Side-chain requirements of a nanobody designed against an ArsR/SmtB transcription factor

The target was an ArsR/SmtB family transcription factor from Bacteroidota, or possibly one domain of it. The modelled site combined an acidic helical surface with neighbouring strands and loops, including the C-terminal tail.

Target sequence: MESIAAVLALAGNEVRLKMLFLLLDQQQLCVCDLADVLQMNVSAISQHLRKLKDGGVVQARKVGQTVFYTLTPALRPLVEPLLASVSIPLTASVS

Starting nanobody (VHH) sequence: EVQLVESGGGVVQPGGSLRLSCVASRITLGDYSTAWYRQTPGNQRDWLATIFYLGKTAYADSVKGRFTVSRDNAKNTVYLQMNSLRPEDTALYYCRDSGYNYWGQGTLVTVSS

A model of the two together, with the target as the first chain:
């Protein structure tokens, strides 16, 4: 894992915080899922995912022609407390 | 060959209900997320709802409280229950599987008196 300072710098963006919340809550998400839920275009979502991936915060896995992202497992204990300090609008009804 | 087939569309009066189905062949819908979209002529497809592989759901604000997405793994089918339908819900409705990024041909819903 990179330094805690590097993770905090990546989390210092509202969109990336929402993405981290969604990735923590779900086991895997594609660019399409994130774009849909956050109501953003795929290009903008991909740019943020690139930053998170380059920083080692998320991992990518290709399935067919689709790339899925997951939160790097070793970072879950760091990311969960970080997200407890922000208000994330509820984006879904729990079922 | 992978196929997604939407069905259940039709003509309904305002305030009515319809249940749409998305049936998959050669893929398992429960392994990935499935989403519903709709499209009117001359417009981009609008996202409506997603059911994730763990069973949690998400909804666009425009349909929250009126539409419910669900999955029946035994039938390899995802449903969209649409209640309290309005004329602005008139559209061609599509499902999409995130694992394979395939679209069906759509099912038409017309809400009119």
């Amino acid at each position: 894992m990179e330094s805690i300072a590097a993770v905090l710098a990546l989390a210092g963006n509202e969109v990336r915080l929402k993405m981290l919340f969604l990735l923590l809550d779900q086991q895997q998400l594609c660019v399409c899922d994130l774009a849909d839920v956050l109501q953003m275009n795929v290009s903008a979502i991909s740019q943020h995912l690139r930053k998170l991936k380059d920083g080692g915060v998320v991992q990518a896995r290709k399935v067919g022609q689709t790339v899925f992202y997951t939160l790097t497992p070793a970072l879950r204990p760091l990311v969960e407390p970080l997200l407890a300090s922000v208000s994330i609008p509820l984006t879904a009804s729990v079922s | 060959e992978v196929q997604l087939v939407e069905s259940g569309g039709g003509v309904v009066q305002p305030g009515g209900s319809l249940r749409l189905s998305c049936v998959a062949s050669r893929i398992t819908l429960g392994d990935y997320s499935t989403a519903w979209y709709r499209q009117t002529p001359g417009n981009q497809r609008d996202w409506l709802a997603t059911i994730f592989y763990l069973g949690k759901t998400a909804y666009a604000d425009s349909v929250k409280g009126r539409f419910t997405v669900s999955r029946d793994n035994a039938k390899n089918t995802v449903y969209l229950q649409m209640n309290s339908l309005r004329p602005e819900d008139t559209a061609l409705y599509y499902c999409r599987d995130s694992g394979y990024n395939y679209w069906g041909q759509g099912t038409l819903v017309t809400v009119s008196s």

Residues were numbered sequentially along each chain, not by an antibody scheme. Every structure, gain, loss and neutral effect described here was computed rather than measured. Each mutant was made from, and compared with, the best design so far, termed the reference.

The first mutant was F52N+L54N+K56Y+N101H. In the binder's CDR2, Phe52 had rested on target Gln26, Leu29, Asp33 and Val37, Leu54 had met target Gln27, and Lys56 had formed a salt bridge with target Asp25; Asn101 in CDR3 had grazed target Thr66. Engagement with the target likely faded sharply. No reliable pose emerged, though losing an aromatic contact and a charge pair together was a plausible cause.

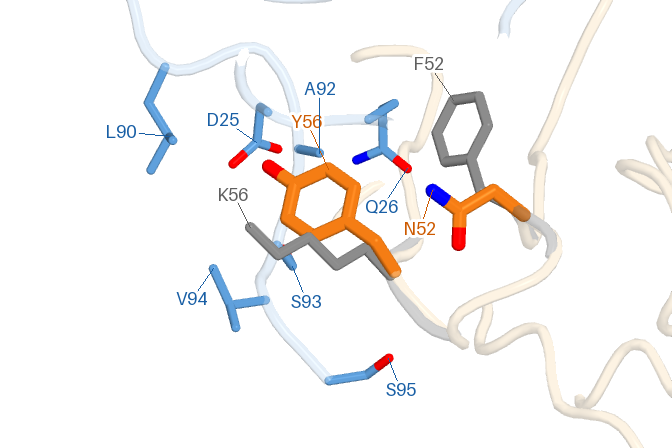
F52N and K56Y laid onto the earlier pose near target Asp25 and Gln26, with old side chains gray, new ones orange and target residues blue. Dashes in these pictures mark polar contacts in a single prediction; the description keeps to bonds found in a majority of the models.

S33R replaced a CDR1 serine that had hydrogen-bonded to target Asp33. It presumably made the binder inferior to the reference. The arginine formed salt bridges with target Asp33 and Asp36, but binder Arg96 lost its own bridge to Asp36, suggesting that the two cations competed.

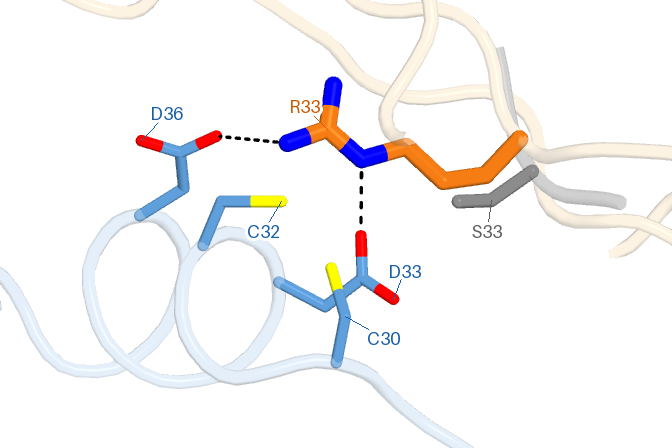
S33R beside target Asp33 and Asp36.

D31H+S33Y+Y53F+G99S altered the same serine, along with binder Tyr53 and Asp31, which had respectively leaned on and brushed target Gln28, and Gly99, which had skimmed the target's strands. The modelled complex seemed far more loosely bound. The binder could not be placed with confidence, so crowding by its new Tyr33 remained a conjecture.

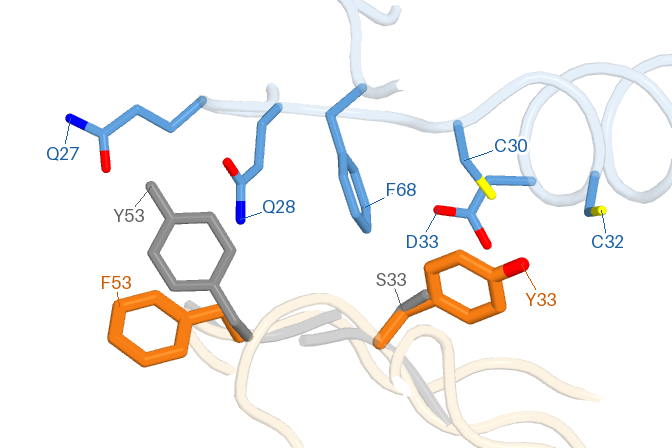
S33Y and Y53F laid onto the earlier pose near target Gln28 and Asp33.

Y59Q exchanged a CDR2 tyrosine that had only grazed target Ser93. The swap was a predicted gain for binding and entered the reference. The glutamine made no lasting contact with the target, so the contacts did not explain the improvement.

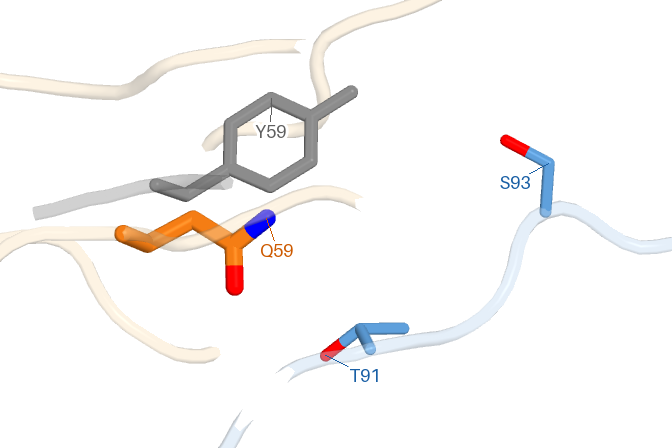
Y59Q near target Thr91 and Ser93.

G99H added a side chain where the CDR3 glycine had lightly touched target Val63 to Thr66 and Phe68. Our model estimated that binding did not appreciably change, and the glycine was kept. The histidine lay against target Val63 and made a backbone hydrogen bond to Thr66, apparently without net benefit.

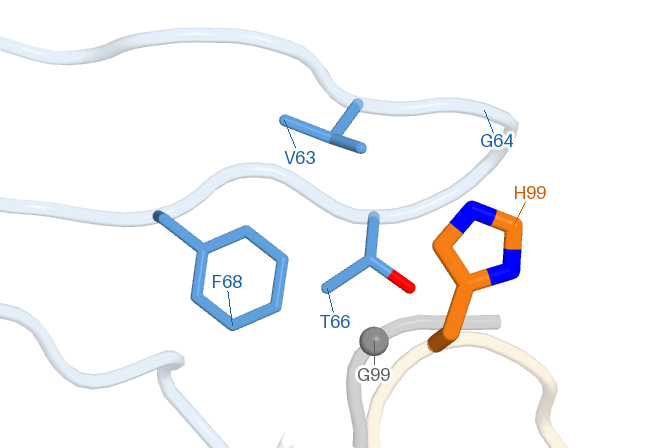
G99H with target Val63, Thr66 and Phe68.

Y53P+L54N+K56R changed CDR2, where Tyr53 had brushed target Gln27, Leu54 had rested on it, and Lys56 had contacted target Asp25 and Gln26. In binding, this mutant was presumably superior to the reference, which it replaced. Binder Asn54 hydrogen-bonded to target Gln26 and the backbone of Asp25, Arg56 preserved the salt bridge, and Pro53 scarcely reached Gln26. A polar residue may have suited this polar edge better than leucine, and proline may have stiffened the loop, but no swap was tested alone.

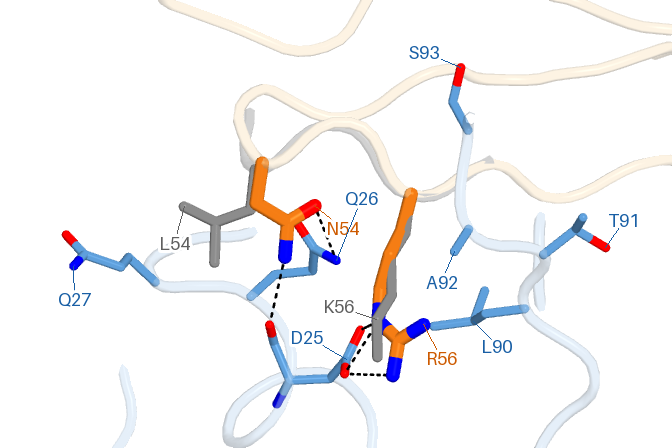
K56R and L54N beside target Asp25, Gln26 and Gln27.

I51D+G55N+S98R altered two CDR2 residues without steady contacts and CDR3 Ser98, whose backbone had bonded to target Thr66. The predicted complex seemed about as tightly bound, and the reference stood. Binder Arg98 kept that bond, met target Cys30 and Cys32, and bridged to Asp33 and Asp36, while binder Asn101 gained a hydrogen bond to Thr66. The cost of stripping water from charged groups, or the accompanying swaps, may have offset these additions.

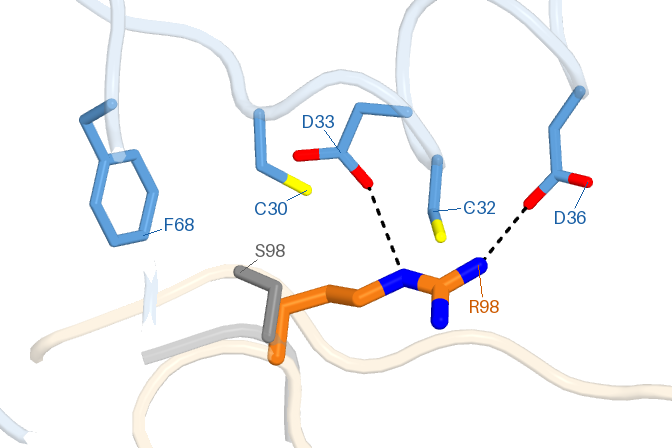
S98R among target Cys30, Cys32, Asp33 and Asp36.

G99H was then tried on the updated reference, whose glycine had skimmed target Val63, Thr66 and Phe68. It was computed to be binding-neutral and was not retained. The histidine made the same contacts as before, but binder Tyr32 lost its hold on target Val63, so one contact may simply have replaced another.

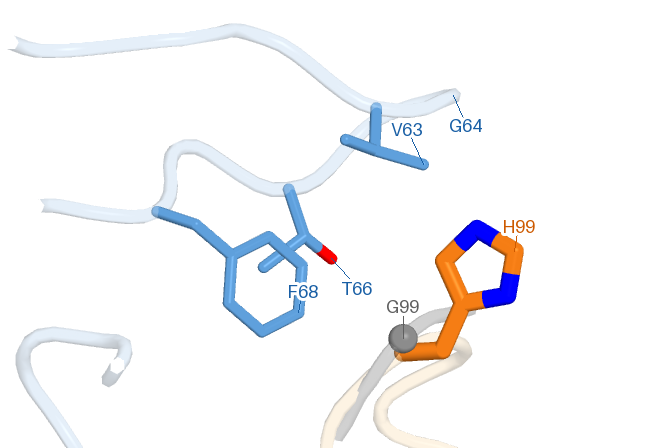
G99H near target Val63, Gly64, Thr66 and Phe68.

In Y32W+T50I+G55R, binder Tyr32 had lain against target Val63 and Phe68, Thr50 had grazed target Asp33 and Asp36, and Gly55 had lacked a steady partner. Engagement likely remained steady, and the swaps were set aside. Binder Trp32 additionally reached target Gln28, Arg55 bonded backbone to backbone with target Ser93, and Ser98 gained a hydrogen bond to target Asp33. Binder Ile50 settled against Asp33 as Phe52 lost that contact, suggesting a partial trade.

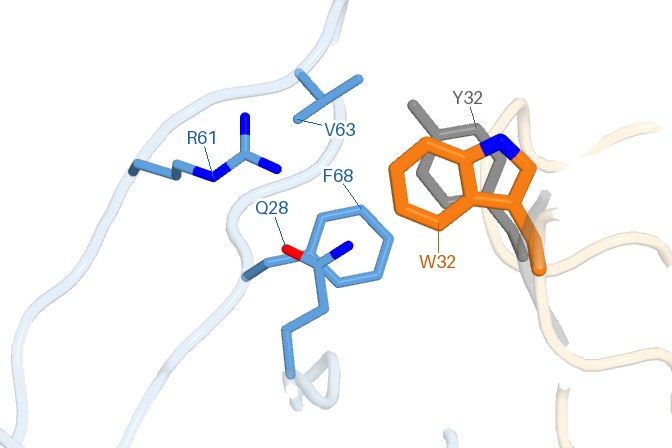
Y32W with target Gln28, Val63 and Phe68.

F52Y+A58I+Y100N added a hydroxyl to the binder's broadly engaged Phe52, enlarged Ala58, which had sat on target Val37, and replaced Tyr100, which had brushed target Gln65. Our model estimated that binding was greatly diminished. Binder Tyr52 kept target Gln26 and Leu29 but lost Asp33 and Val37, while Ile58 touched target Val37 and Thr91. Either the hydroxyl or the bulkier neighbour could have dislodged the ring.

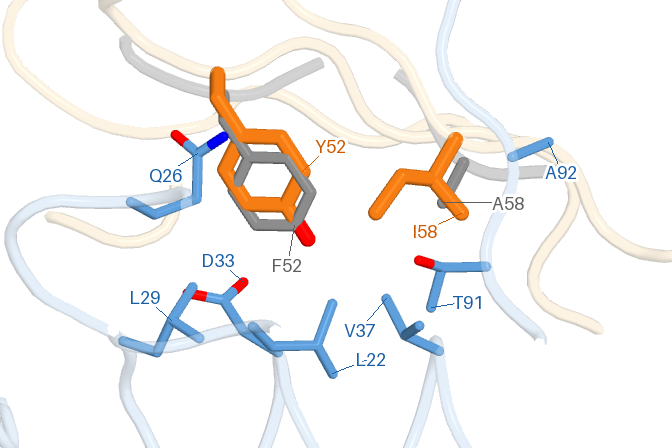
F52Y and A58I near target Leu29, Asp33, Val37 and Thr91.

F52Y+N54Y+R56W+G99I combined that hydroxyl with swaps at binder Asn54 and Arg56, the partners of target Asp25 and Gln26, and at Gly99 beside the target's strands. The binder was presumably far inferior to the reference. Its pose was unresolved, but the new aromatic residues could not have replaced the salt bridge to Asp25, which may have contributed.

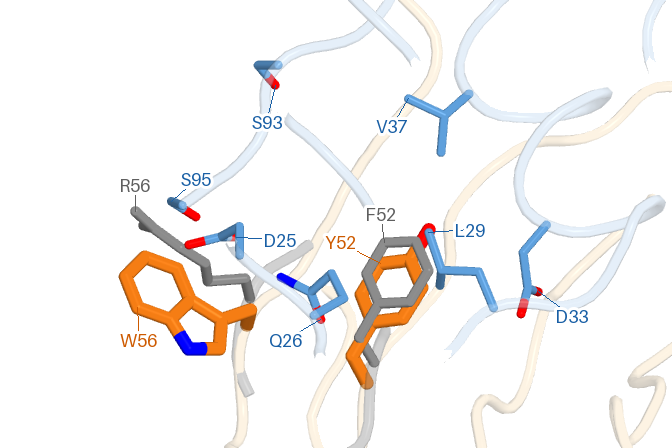
R56W and F52Y with target Asp25, Gln26, Leu29 and Val37.

Y100Q removed a CDR3 ring that had made only glancing contact with target Gln65. The modelled complex seemed just as tightly bound, leaving the reference unchanged. The glutamine merely brushed target Thr66, consistent with a peripheral side chain.

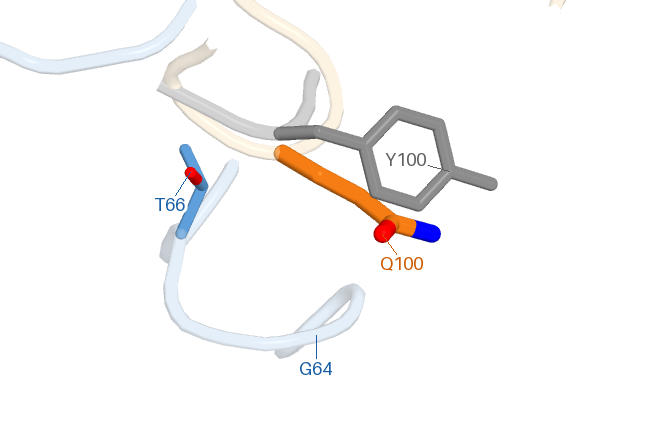
Y100Q near target Gly64 and Thr66.

Y100L put an aliphatic residue in place of the same tyrosine near target Gln65. It was predicted to be binding-neutral, and tyrosine stayed. Leucine also hardly reached target Thr66, so polarity appeared to matter little here.

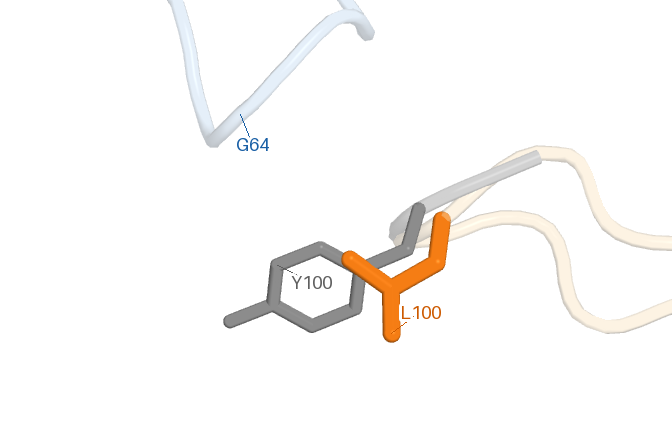
Y100L near target Gly64.

T28S+S98G+G99K+N101L mainly concerned CDR3, where Ser98 had bonded through its backbone to target Thr66, and Gly99 and Asn101 had skimmed the same region; binder Thr28 had made no steady contact. Engagement likely intensified, and this mutant became the reference. Binder Lys99 lay on target Val63 and now supplied the backbone bond to Thr66, while Leu101 met target Cys32. Binder Gly98 touched the target only lightly, and Ser28 stayed clear. Added nonpolar contact and a more flexible loop may have helped, although the contributions could not be separated.

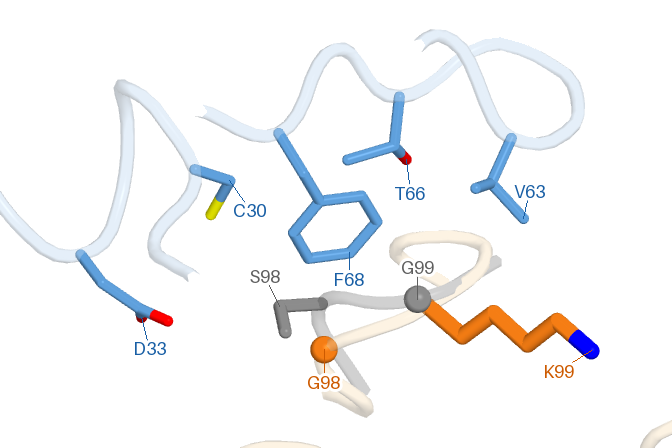
G99K and S98G beside target Val63, Thr66 and Phe68.

F52V+R56I+T57G+L101M replaced the binder's Phe52 ring and its Leu101 on target Cys32. It also removed Arg56, which had paired with target Asp25 and lain along Leu90 and Thr91, and Thr57, which had hydrogen-bonded to the target's Thr91 backbone. Our model estimated a steep fall in binding. The pose shifted: binder Val52 met target Gln27 and Leu29, Ile56 met target Phe21, Gly57 grazed target Leu90, and Met101 touched target Cys30 and Cys32. Binder Asn54 traded its hydrogen bonds for one to target Gln27, and framework Tyr37 no longer rested on target Asp36. CDR2 had probably lost the contacts that positioned it.

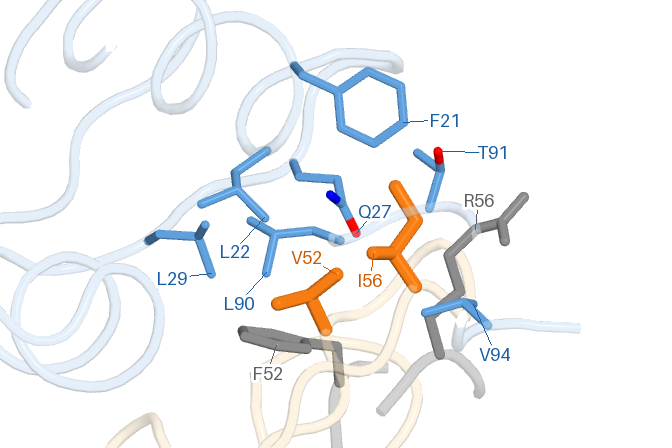
R56I and F52V with target Phe21, Gln27, Leu29 and Leu90.

F52L+N54Q+R56H+L101R changed the three CDR2 residues gathered around target Asp25, Gln26 and Leu29, together with the leucine on target Cys32. The binder was presumably much inferior to the reference. Its Leu52 retained the phenylalanine's partners, while Gln54, His56 and Arg101 still reached target Gln26, Asp25 and Cys32, respectively. However, the pose moved, the Asp25 salt bridge gave way to a hydrogen bond, binder Tyr37 stopped resting on target Asp36, and binder Arg96 lost a bridge to target Asp33. Touching the same residues was apparently insufficient once shape and charge had changed.

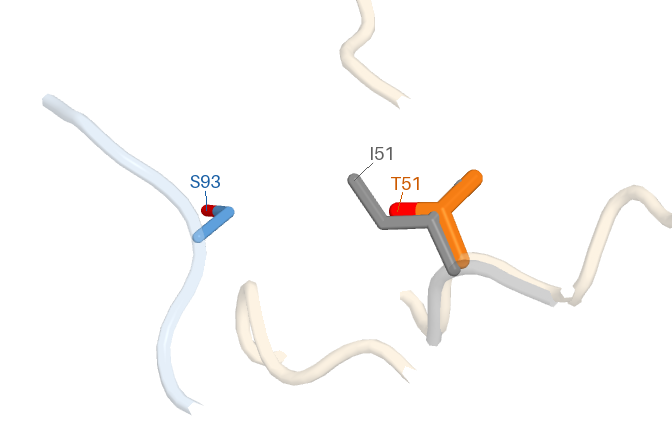
I51T, a separate swap, near target Ser93.



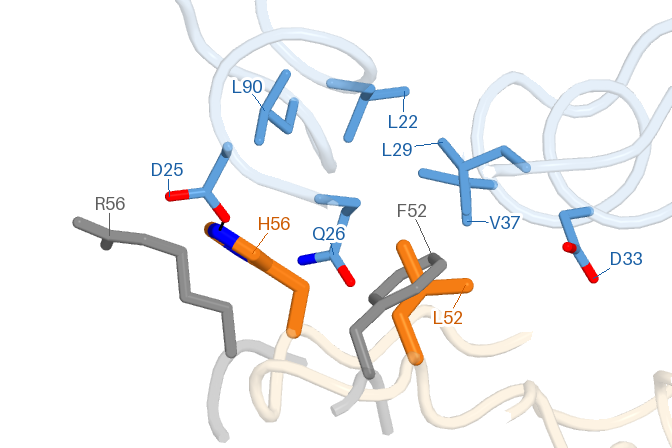
F52L and R56H among target Asp25, Gln26, Leu29 and Val37.

Also made from this reference, just before F52L+N54Q+R56H+L101R, was I51T, at a CDR2 isoleucine that had grazed target Ser93. The predicted complex seemed equally tightly bound, and isoleucine was kept. Threonine made no steady contact, suggesting that little was at stake there.

S33K+G55N+R96S+G98A removed binder Ser33's hydrogen bond to target Asp33 and Arg96's salt bridges to target Asp33 and Asp36. Binder Gly55 had bonded to the backbone of target Ser93, and Gly98 had brushed target Thr66 and Phe68. The combination was a large predicted loss for binding. No dependable pose was obtained; plausibly, the new lysine could not substitute for the arginine.

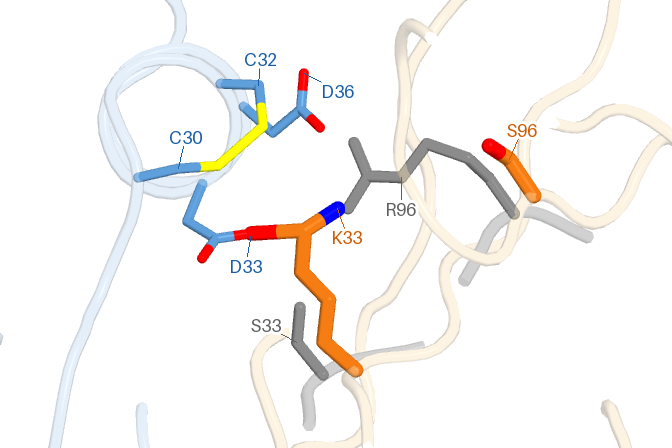
S33K and R96S beside target Asp33 and Asp36.

In Y32K+S33V+N54R+Y100F, binder Tyr32 had rested on target Phe68, while Ser33, Asn54 and the Tyr100 backbone had hydrogen-bonded to target Asp33, the Asp25–Gln26 pair and Gln65, respectively. Engagement likely faded severely. Without a trustworthy pose the cause was uncertain, although several established contacts had been disturbed at once.

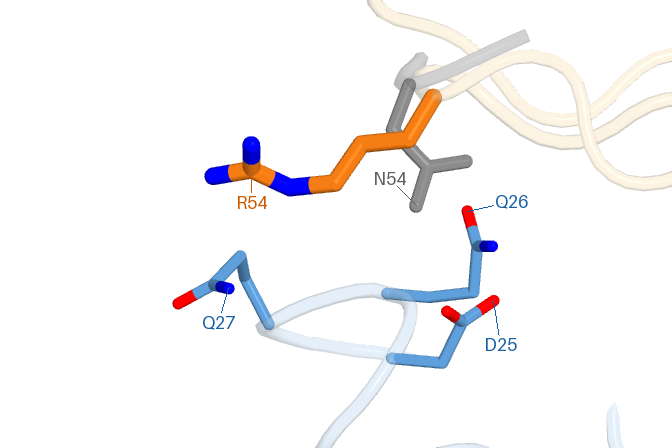
N54R near target Asp25, Gln26 and Gln27.

The best design overall carried T28S+Y53P+L54N+K56R+Y59Q+S98G+G99K+N101L. It was predicted to bind far better than the starting nanobody, with moderate confidence in its interface.

Final sequence: EVQLVESGGGVVQPGGSLRLSCVASRISLGDYSTAWYRQTPGNQRDWLATIFPNGRTAQADSVKGRFTVSRDNAKNTVYLQMNSLRPEDTALYYCRDGKYLYWGQGTLVTVSS

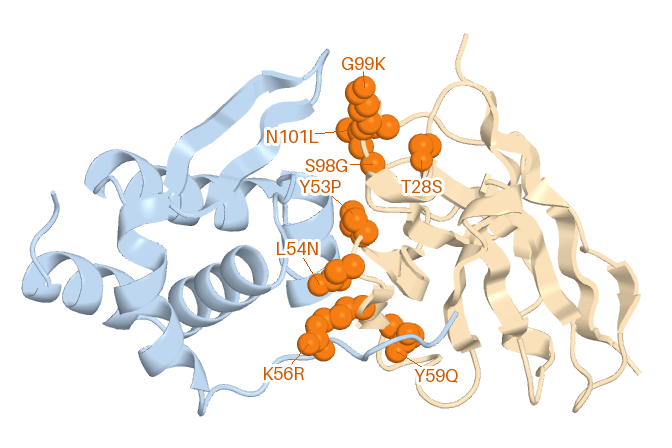
The final complex, with the target pale blue, the binder pale orange and side chains differing from the start as orange spheres.

Taken together, the predictions favored a binder that met target Asp33 and Asp36 with a small hydrogen-bonding Ser33, a cationic Arg96 and the framework aromatics Tyr37 and Trp47. In CDR2 they favored Phe52 across target Leu29 and Val37, a small Ala58 beside it, polar Asn54 and cationic Arg56 at target Asp25 and Gln26, and backbone bonds from Gly55 and Thr57 to the target's tail. An aromatic residue at binder position 32 covered target Phe68, while binder Lys99 and Leu101 supplied contact with target Val63 and Cys32. Binder positions 51 and 100 tolerated change.

Extra arginines facing the acidic pair brought no predicted benefit. Every mutant that replaced binder Ser33 or Phe52, or removed the positive charge at position 56 or 96, fared worse, although only S33R isolated one of these changes. The predictions therefore favored preserving those residues and refining the loops around them.